The target was an integrase from Bradyrhizobium: MNPKSKLYQPDHWRSRAEATRKKAEGLAYGKPRDRLLNVAIEYDKLARRAQEWQTRRSEDETWSEREL

The starting antibody Fv, numbered sequentially along its heavy (H:) and light (L:) chains, was: VH: QVQLQQSGPELEKPGASVKISCKASGYTFTDYFMNWVKQSHGKSLEWIGLINPSKGKTSYNQKFRGKATLTVDKSSSTAYMDLLSLTSEDSAVYFCARLERIIRTLDYWGSGTPVTVSS VL: DIELTQSPAIMSASPGEKVTMTCSASSSVVLIHWYQQKSGTSPKRWIYDASILDSGVPGRFSGSGSGNSYSLTISSVEAEDDATYYCQQGLRFPLTFGSGTKVEIK

Backbone model:
Amino acid sequence: MNPKSKLYQPDHWRSRAEATRKKAEGLAYGKPRDRLLNVAIEYDKLARRAQEWQTRRSEDETWSEREL
Amino acid sequence: QVQLQQSGPELEKPGASVKISCKASGYTFTDYFMNWVKQSHGKSLEWIGLINPSKGKTSYNQKFRGKATLTVDKSSSTAYMDLLSLTSEDSAVYFCARLERIIRTLDYWGSGTPVTVSS
Amino acid sequence: DIELTQSPAIMSASPGEKVTMTCSASSSVVLIHWYQQKSGTSPKRWIYDASILDSGVPGRFSGSGSGNSYSLTISSVEAEDDATYYCQQGLRFPLTFGSGTKVEIK
């Protein structure tokens, strides 16, 4: 994977989360809306994961100690 | 470039144990979690678990707890899986595979190790 | 565990035909990946993050989908596409795979 790939950029995942939340806000309260809000939460988690990877690239070898 | 070379085919009796290896090259071994996958009868794929080679910490699919044990040797860039108390249900091809950490895809797979348990 | 259901289990196609297979998840997932496995070989990553083709994958392949329904399409099959295709979810451990779609080229 190219280190500059969008998948390693926290803002890529944050943008997906925000777009998903906006789509959910257009739906009536109910299960379809809740499912989209849960998807947005998962994109936020991916943003955090990508952020932690960036911190490792800027710090040192201790990055991997936070996984598992 | 990235290569995962596995040990050769195993033929064992019920009740035996086997240790299979996966030698990594072409990348920094400690940067990626090593995963193991079982393929029964050339069909279904089952994730067995993974190991963080940097720390030796493991996580197992509950279906394989007590069956599989994962270890690494950092000095040789080699991951190992021990299968314990073999039965005919353990007959399968076993793959090691490297985990891409962000999206959790298995981006490179080993050559596969066939294990046959005969009565 | 997130269960993935692939359909069809087996399909036949002639060279030049369009082929589509599906992967349905038991819950909404955001990370679906696809693998190609030819008989007697190891699986190879083919499509990741639903739609991104891995390096060296021919342009006739595409992936799409969202939520709990995803598909892999071959716009014009070739003999070398004879293989089994597996989907995999990367959202939660344990990682899980679909049961595969075997594509047979006549």

None of these binders was made or tested, so every structure and binding effect is a prediction.

The first design changed R to D at position H:101. Here's what that did to the binder: it raised predicted affinity. The arginine, in CDR-H3, had rested against the target's W53 and E67 (target residues carry no prefix), but close to the positive R56. Aspartate hydrogen-bonded to S64 instead, and H:N52 gained a hydrogen bond to E65. Relief of charge repulsion probably helped, and this design became the incumbent.

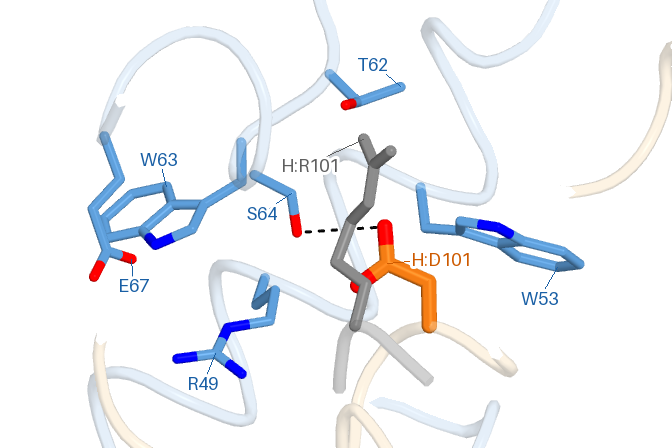
R to D at position H:101 near W53 and S64, with the old side chain gray, the new one orange and target residues blue. These views use one predicted model apiece and draw its polar contacts as dashes; the text counts only contacts that most of the models share.

Next came D to Y at position H:31, L to P at L:31 and D to F at L:49. What they did to predicted binding was weaken it sharply, leaving no reliable pose. H:D31 had lacked a steady partner, but L:L31 had packed against L46, and L:D49 had formed a salt bridge with R16 that phenylalanine could not supply. Either light-chain mutation could have been costly.

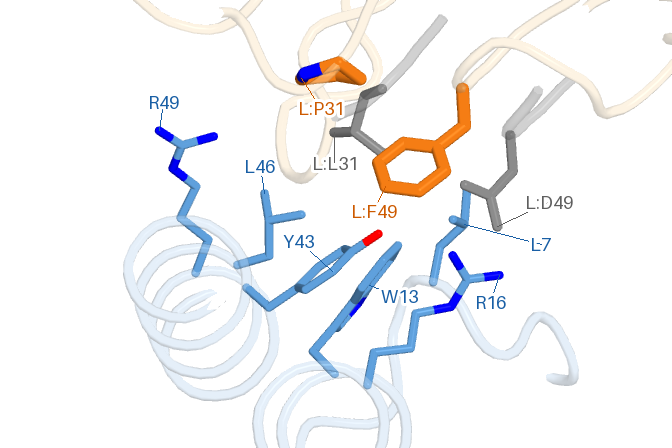
D to F at L:49 and L to P at L:31, with R16 and L46.

A design with N to D at position H:52, V to W at L:30 and L to M at L:31 saw its computed affinity decrease steeply, and it could not be placed with confidence. Tryptophan may have been too bulky for valine's spot against V39, E42 and Y43. Aspartate would also have put a negative charge where asparagine had hydrogen-bonded to the acidic E65.

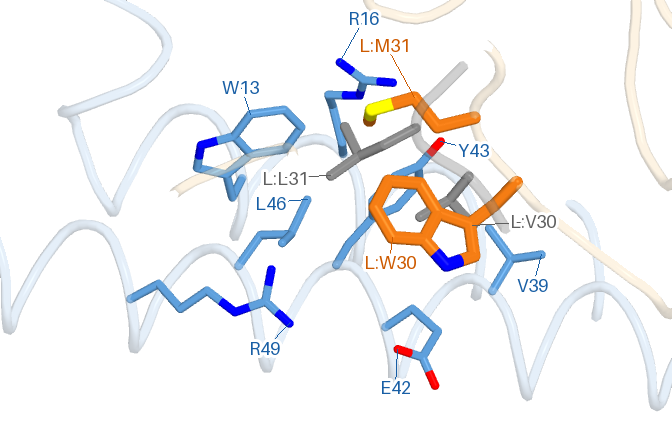
V to W at L:30 and L to M at L:31, beside V39, E42, Y43 and L46.

Here's what Y to H at position H:32 did: it kept predicted affinity about the same. Neither ring held a steady target contact at this CDR-H1 site. A few contacts shifted elsewhere, and the incumbent stayed.

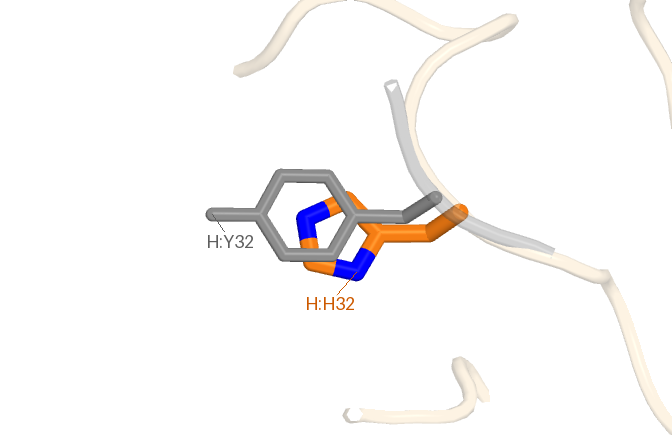
Y to H at H:32, with no target residue close enough to draw.

The next mutations were V to H at position L:30, L to R at L:31 and F to E at L:93. Their effect on modelled binding was to weaken it greatly, with no trustworthy pose. The first two sites had covered the patch around V39, Y43 and L46, while L:F93 had lain against S64, E67 and L68. Polar replacements probably suited these packing roles poorly.

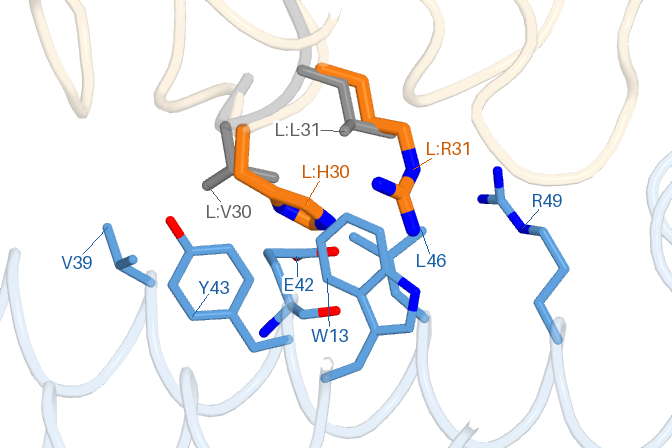
V to H at L:30 and L to R at L:31, overlaid on the earlier pose near Y43 and L46.

With L to V at position H:50, E to W at H:100 and L to E at L:31, expected affinity fell heavily. Valine still touched L68, and L:E31 gained a salt bridge to R49. Tryptophan spread across K4, L7, Y8 and W53, but gave up glutamate's salt bridge to K4 and hydrogen bond to Y8, and the pose shifted. The added packing may have been a poor trade for those polar links.

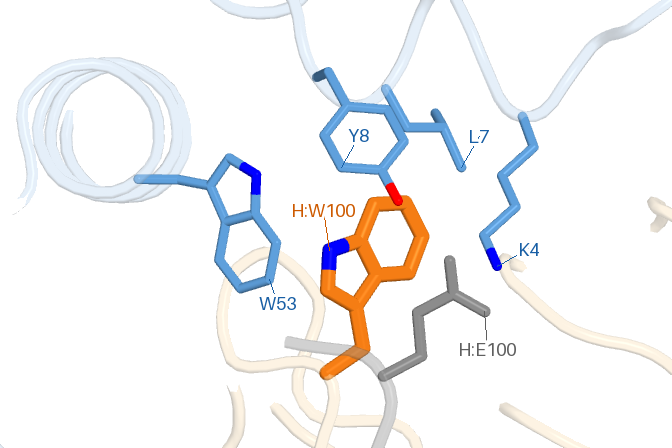
E to W at H:100, among K4, L7, Y8 and W53.

Changing S to R at position H:59 lowered predicted affinity. The small CDR-H2 serine had sat against L68, whereas arginine only grazed E67. Both H:L50 and L:F93 also lost contact with L68, suggesting that the longer side chain displaced the target's tail.

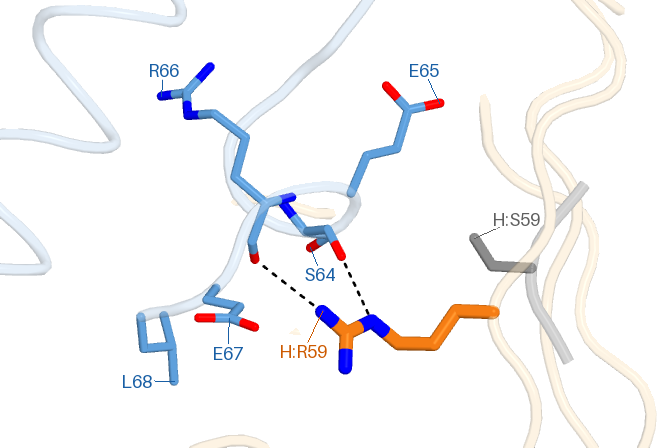
S to R at H:59, beside E67 and L68.

Another design combined Y to I at position H:32, R to W at H:104, L to Y at L:31 and R to F at L:92. What this did to computed binding was weaken it severely, and no dependable pose emerged. Both arginines had sat near positive target residues, but they had also made salt bridges, H:R104 to E67 and L:R92 to E42. Losing those, or crowding in aromatic rings, could explain the drop.

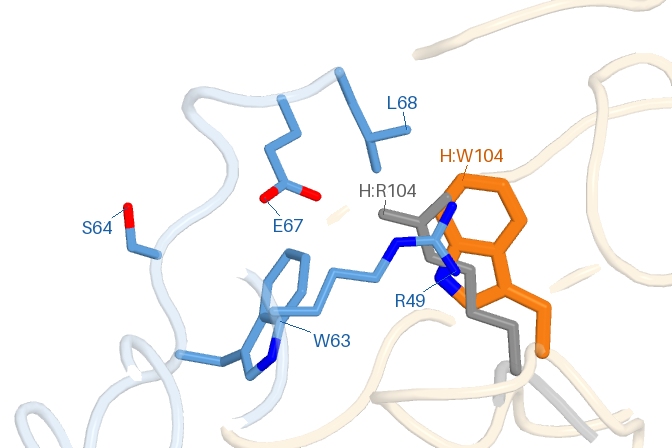
R to W at H:104, with R49, W63 and E67.

For the design carrying D to S at position H:31, S to K at H:54, I to V at H:102 and D to E at L:54, predicted affinity increased. Valine kept isoleucine's packing against Y8, R49 and W53 and its backbone hydrogen bond to R49, and added A50, perhaps because the shorter side chain seated more snugly. H:K54 brushed D60, while the other two sites had no steady contact. No mutation could be credited alone, and all four entered the new incumbent.

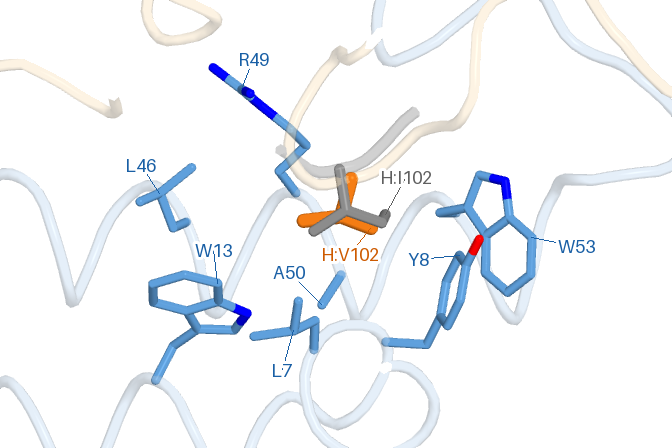
I to V at H:102, among Y8, R49, A50 and W53.

Here's what K to N at position H:54, K to N at H:57 and D to F at H:101 did: they lowered modelled affinity. Phenylalanine reached R49, E52, W53 and W63, but the backbone hydrogen bond from H:101 to Y8 disappeared, as did the lysines' glancing contacts with D60 and E65. Charge may have served these sites better than extra hydrophobic surface.

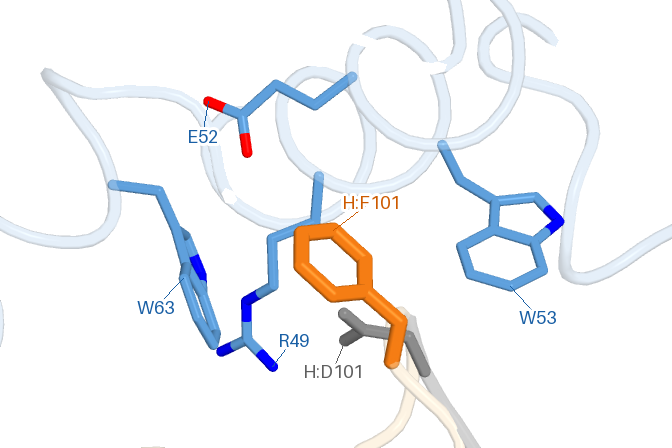
D to F at H:101, with R49, E52, W53 and W63.

Four reversions followed: K to S at position H:54, D to R at H:101, V to I at H:102 and E to D at L:54. Together they weakened predicted binding by a wide margin. H:102 lost A50, H:E100 lost its salt bridge to K4, and L:G90 lost its backbone hydrogen bond to R49. The result fitted the earlier preference for aspartate over arginine at H:101, without isolating it.

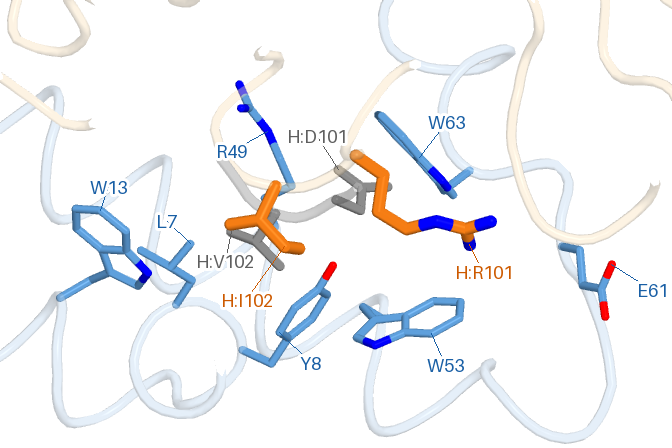
V to I at H:102 and D to R at H:101, near Y8, R49 and W53.

Expected affinity decreased with R to K at position H:104, S to K at L:28 and R to S at L:92. H:K104 preserved arginine's contacts, including the salt bridge to E67, and L:K28 settled against N38. Serine at L:92, however, lost the salt bridge to E42. That seemed the likeliest cost, although H:V102 also stopped packing against R49.

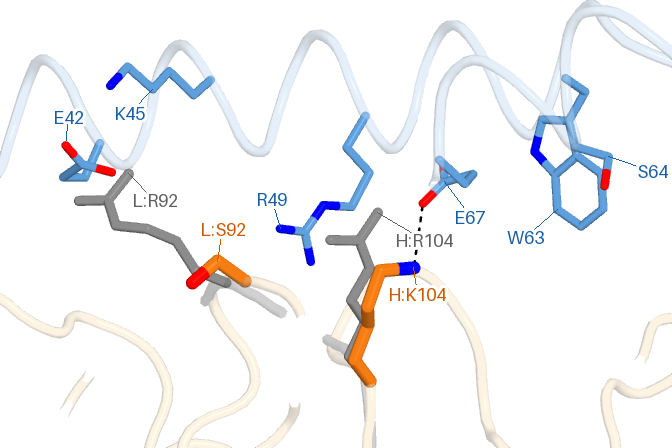
R to K at H:104 and R to S at L:92, with E42, R49 and E67.

Then came K to S at position H:55, D to R at H:101 and G to R at L:90. They lowered predicted affinity drastically and left the pose uncertain. Serine could not replace lysine's salt bridge to E61. The CDR-L3 glycine had hydrogen-bonded to R49 through its backbone, so an arginine there probably brought both crowding and repulsion.

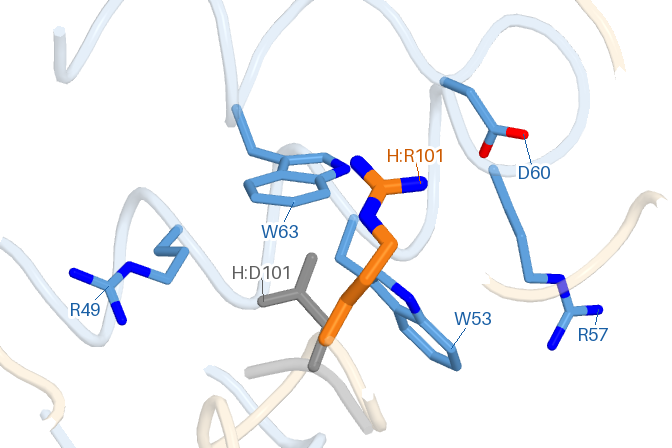
D to R at H:101, overlaid on the earlier pose near R49, W53 and R57.

What F to N at position H:33, K to G at H:54 and K to R at H:55 did to computed binding was leave it roughly as it was. Faint contacts with W63 and D60 vanished, along with the salt bridge to E61, so this edge of the interface apparently contributed little. The incumbent remained.

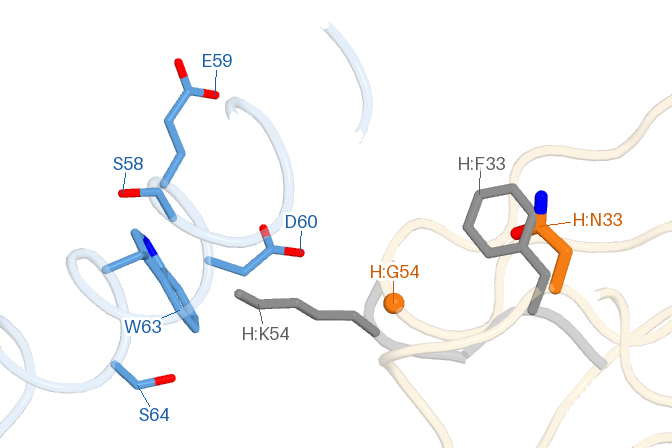
F to N at H:33 and K to G at H:54, near D60 and W63.

When Y to H at position H:32 was tried on the current incumbent, predicted affinity was about maintained. Once again neither side chain steadily engaged the target, and the design was not adopted.

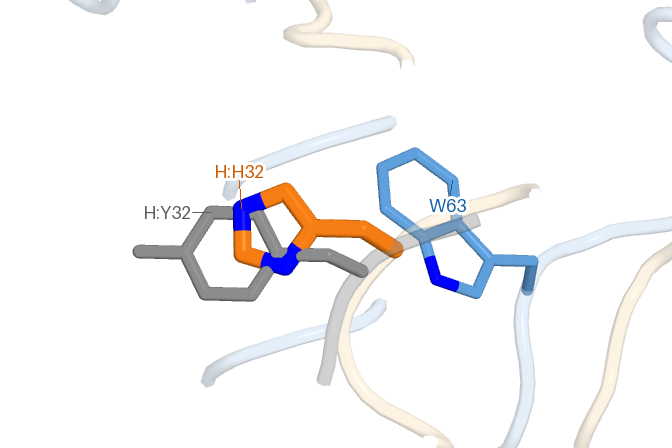
Y to H at H:32, with W63.

Here's what D to E at position H:101, V to I at H:102, I to L at H:103 and G to R at L:90 did: they cut modelled affinity sharply. H:E101 formed a salt bridge to R56, H:I102 touched more of the target, and H:L103 kept L7 and W13. But L:R90, while pairing with E42, sat near the positive R49 and lost the backbone hydrogen bond to it. H:E100 also lost its polar links to K4 and Y8, and those losses plausibly outweighed the gains.

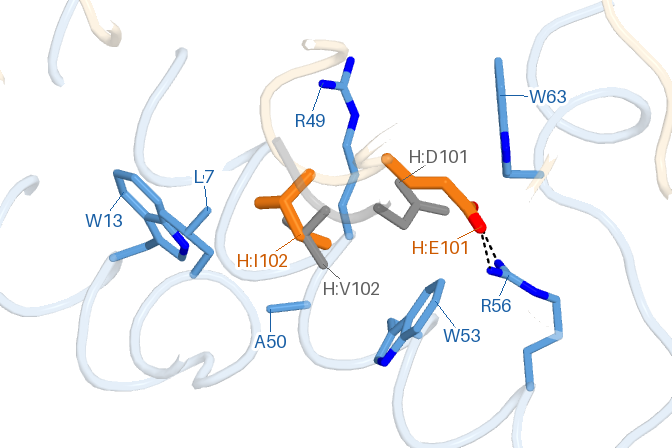
V to I at H:102 and D to E at H:101, with W13, R49, W53 and R56.

The effect of T to S at position H:105 was to leave predicted binding essentially unchanged. Although in CDR-H3, neither residue had a steady target contact, so the missing methyl group probably mattered little. The incumbent kept its threonine.

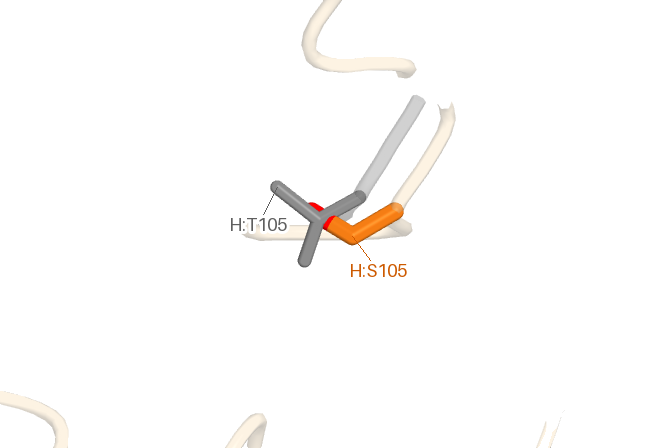
T to S at H:105, with no target residue near enough to show.

With Y to H at position H:32, F to D at H:33 and L to N at L:91, predicted affinity increased. Leucine had merely leaned against E42, whereas asparagine's amide hydrogen-bonded to it, and the backbone bond to R49 survived. L:V30 also gained L46. Neither new heavy-chain residue held a steady contact, making L:N91 a plausible but unproven source of the gain. All three mutations were kept.

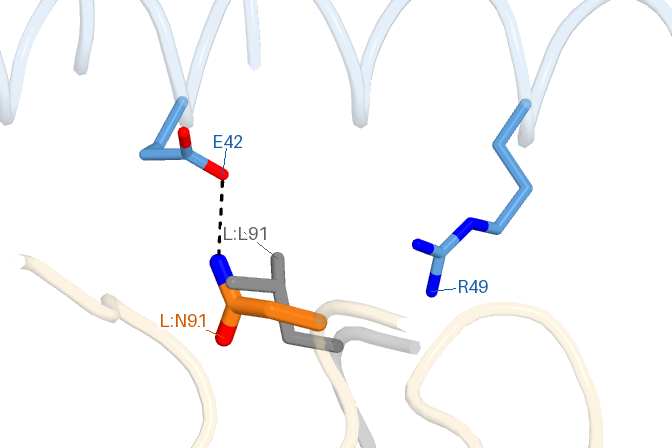
L to N at L:91, with E42 and R49.

That design was the best overall, with a confidently modelled interface and far better predicted binding than the start: VH: QVQLQQSGPELEKPGASVKISCKASGYTFTSHDMNWVKQSHGKSLEWIGLINPKKGKTSYNQKFRGKATLTVDKSSSTAYMDLLSLTSEDSAVYFCARLEDVIRTLDYWGSGTPVTVSS VL: DIELTQSPAIMSASPGEKVTMTCSASSSVVLIHWYQQKSGTSPKRWIYDASILESGVPGRFSGSGSGNSYSLTISSVEAEDDATYYCQQGNRFPLTFGSGTKVEIK

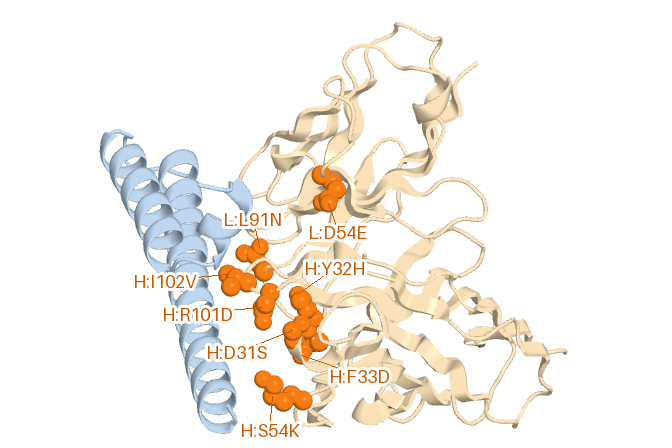
The whole final complex, with the target pale blue, the binder pale orange and side chains that differ from the start as orange spheres.

For this target, the predictions favored compact hydrophobic side chains flanked by well-matched polar ones. In CDR-H3, that meant valine at H:102 against Y8, R49, A50 and W53, and isoleucine at H:103 against L7 and W13. Acids suited the neighboring sites, with H:E100 engaging K4 and Y8, and H:D101 pairing with R56 in the final model. Aspartate at H:101 was the only gain traced to a single mutation.

On the light chain, the favored design kept aliphatic residues at L:30 and L:31 over the patch around L46, an acid at L:49 for R16, and glycine at L:90 beside R49. It met E42 with an amide at L:91 and an arginine at L:92.

The predictions argued against arginine at H:59 or H:101. They also disfavored designs with arginine at L:90, aromatics at H:100 or H:101, or bulky or charged residues at L:30 and L:31, though those mutations always came with others. Peripheral sites such as H:32, H:33 and H:105 tolerated change, while at the center, extra contact generally failed to pay when established salt bridges and hydrogen bonds were lost.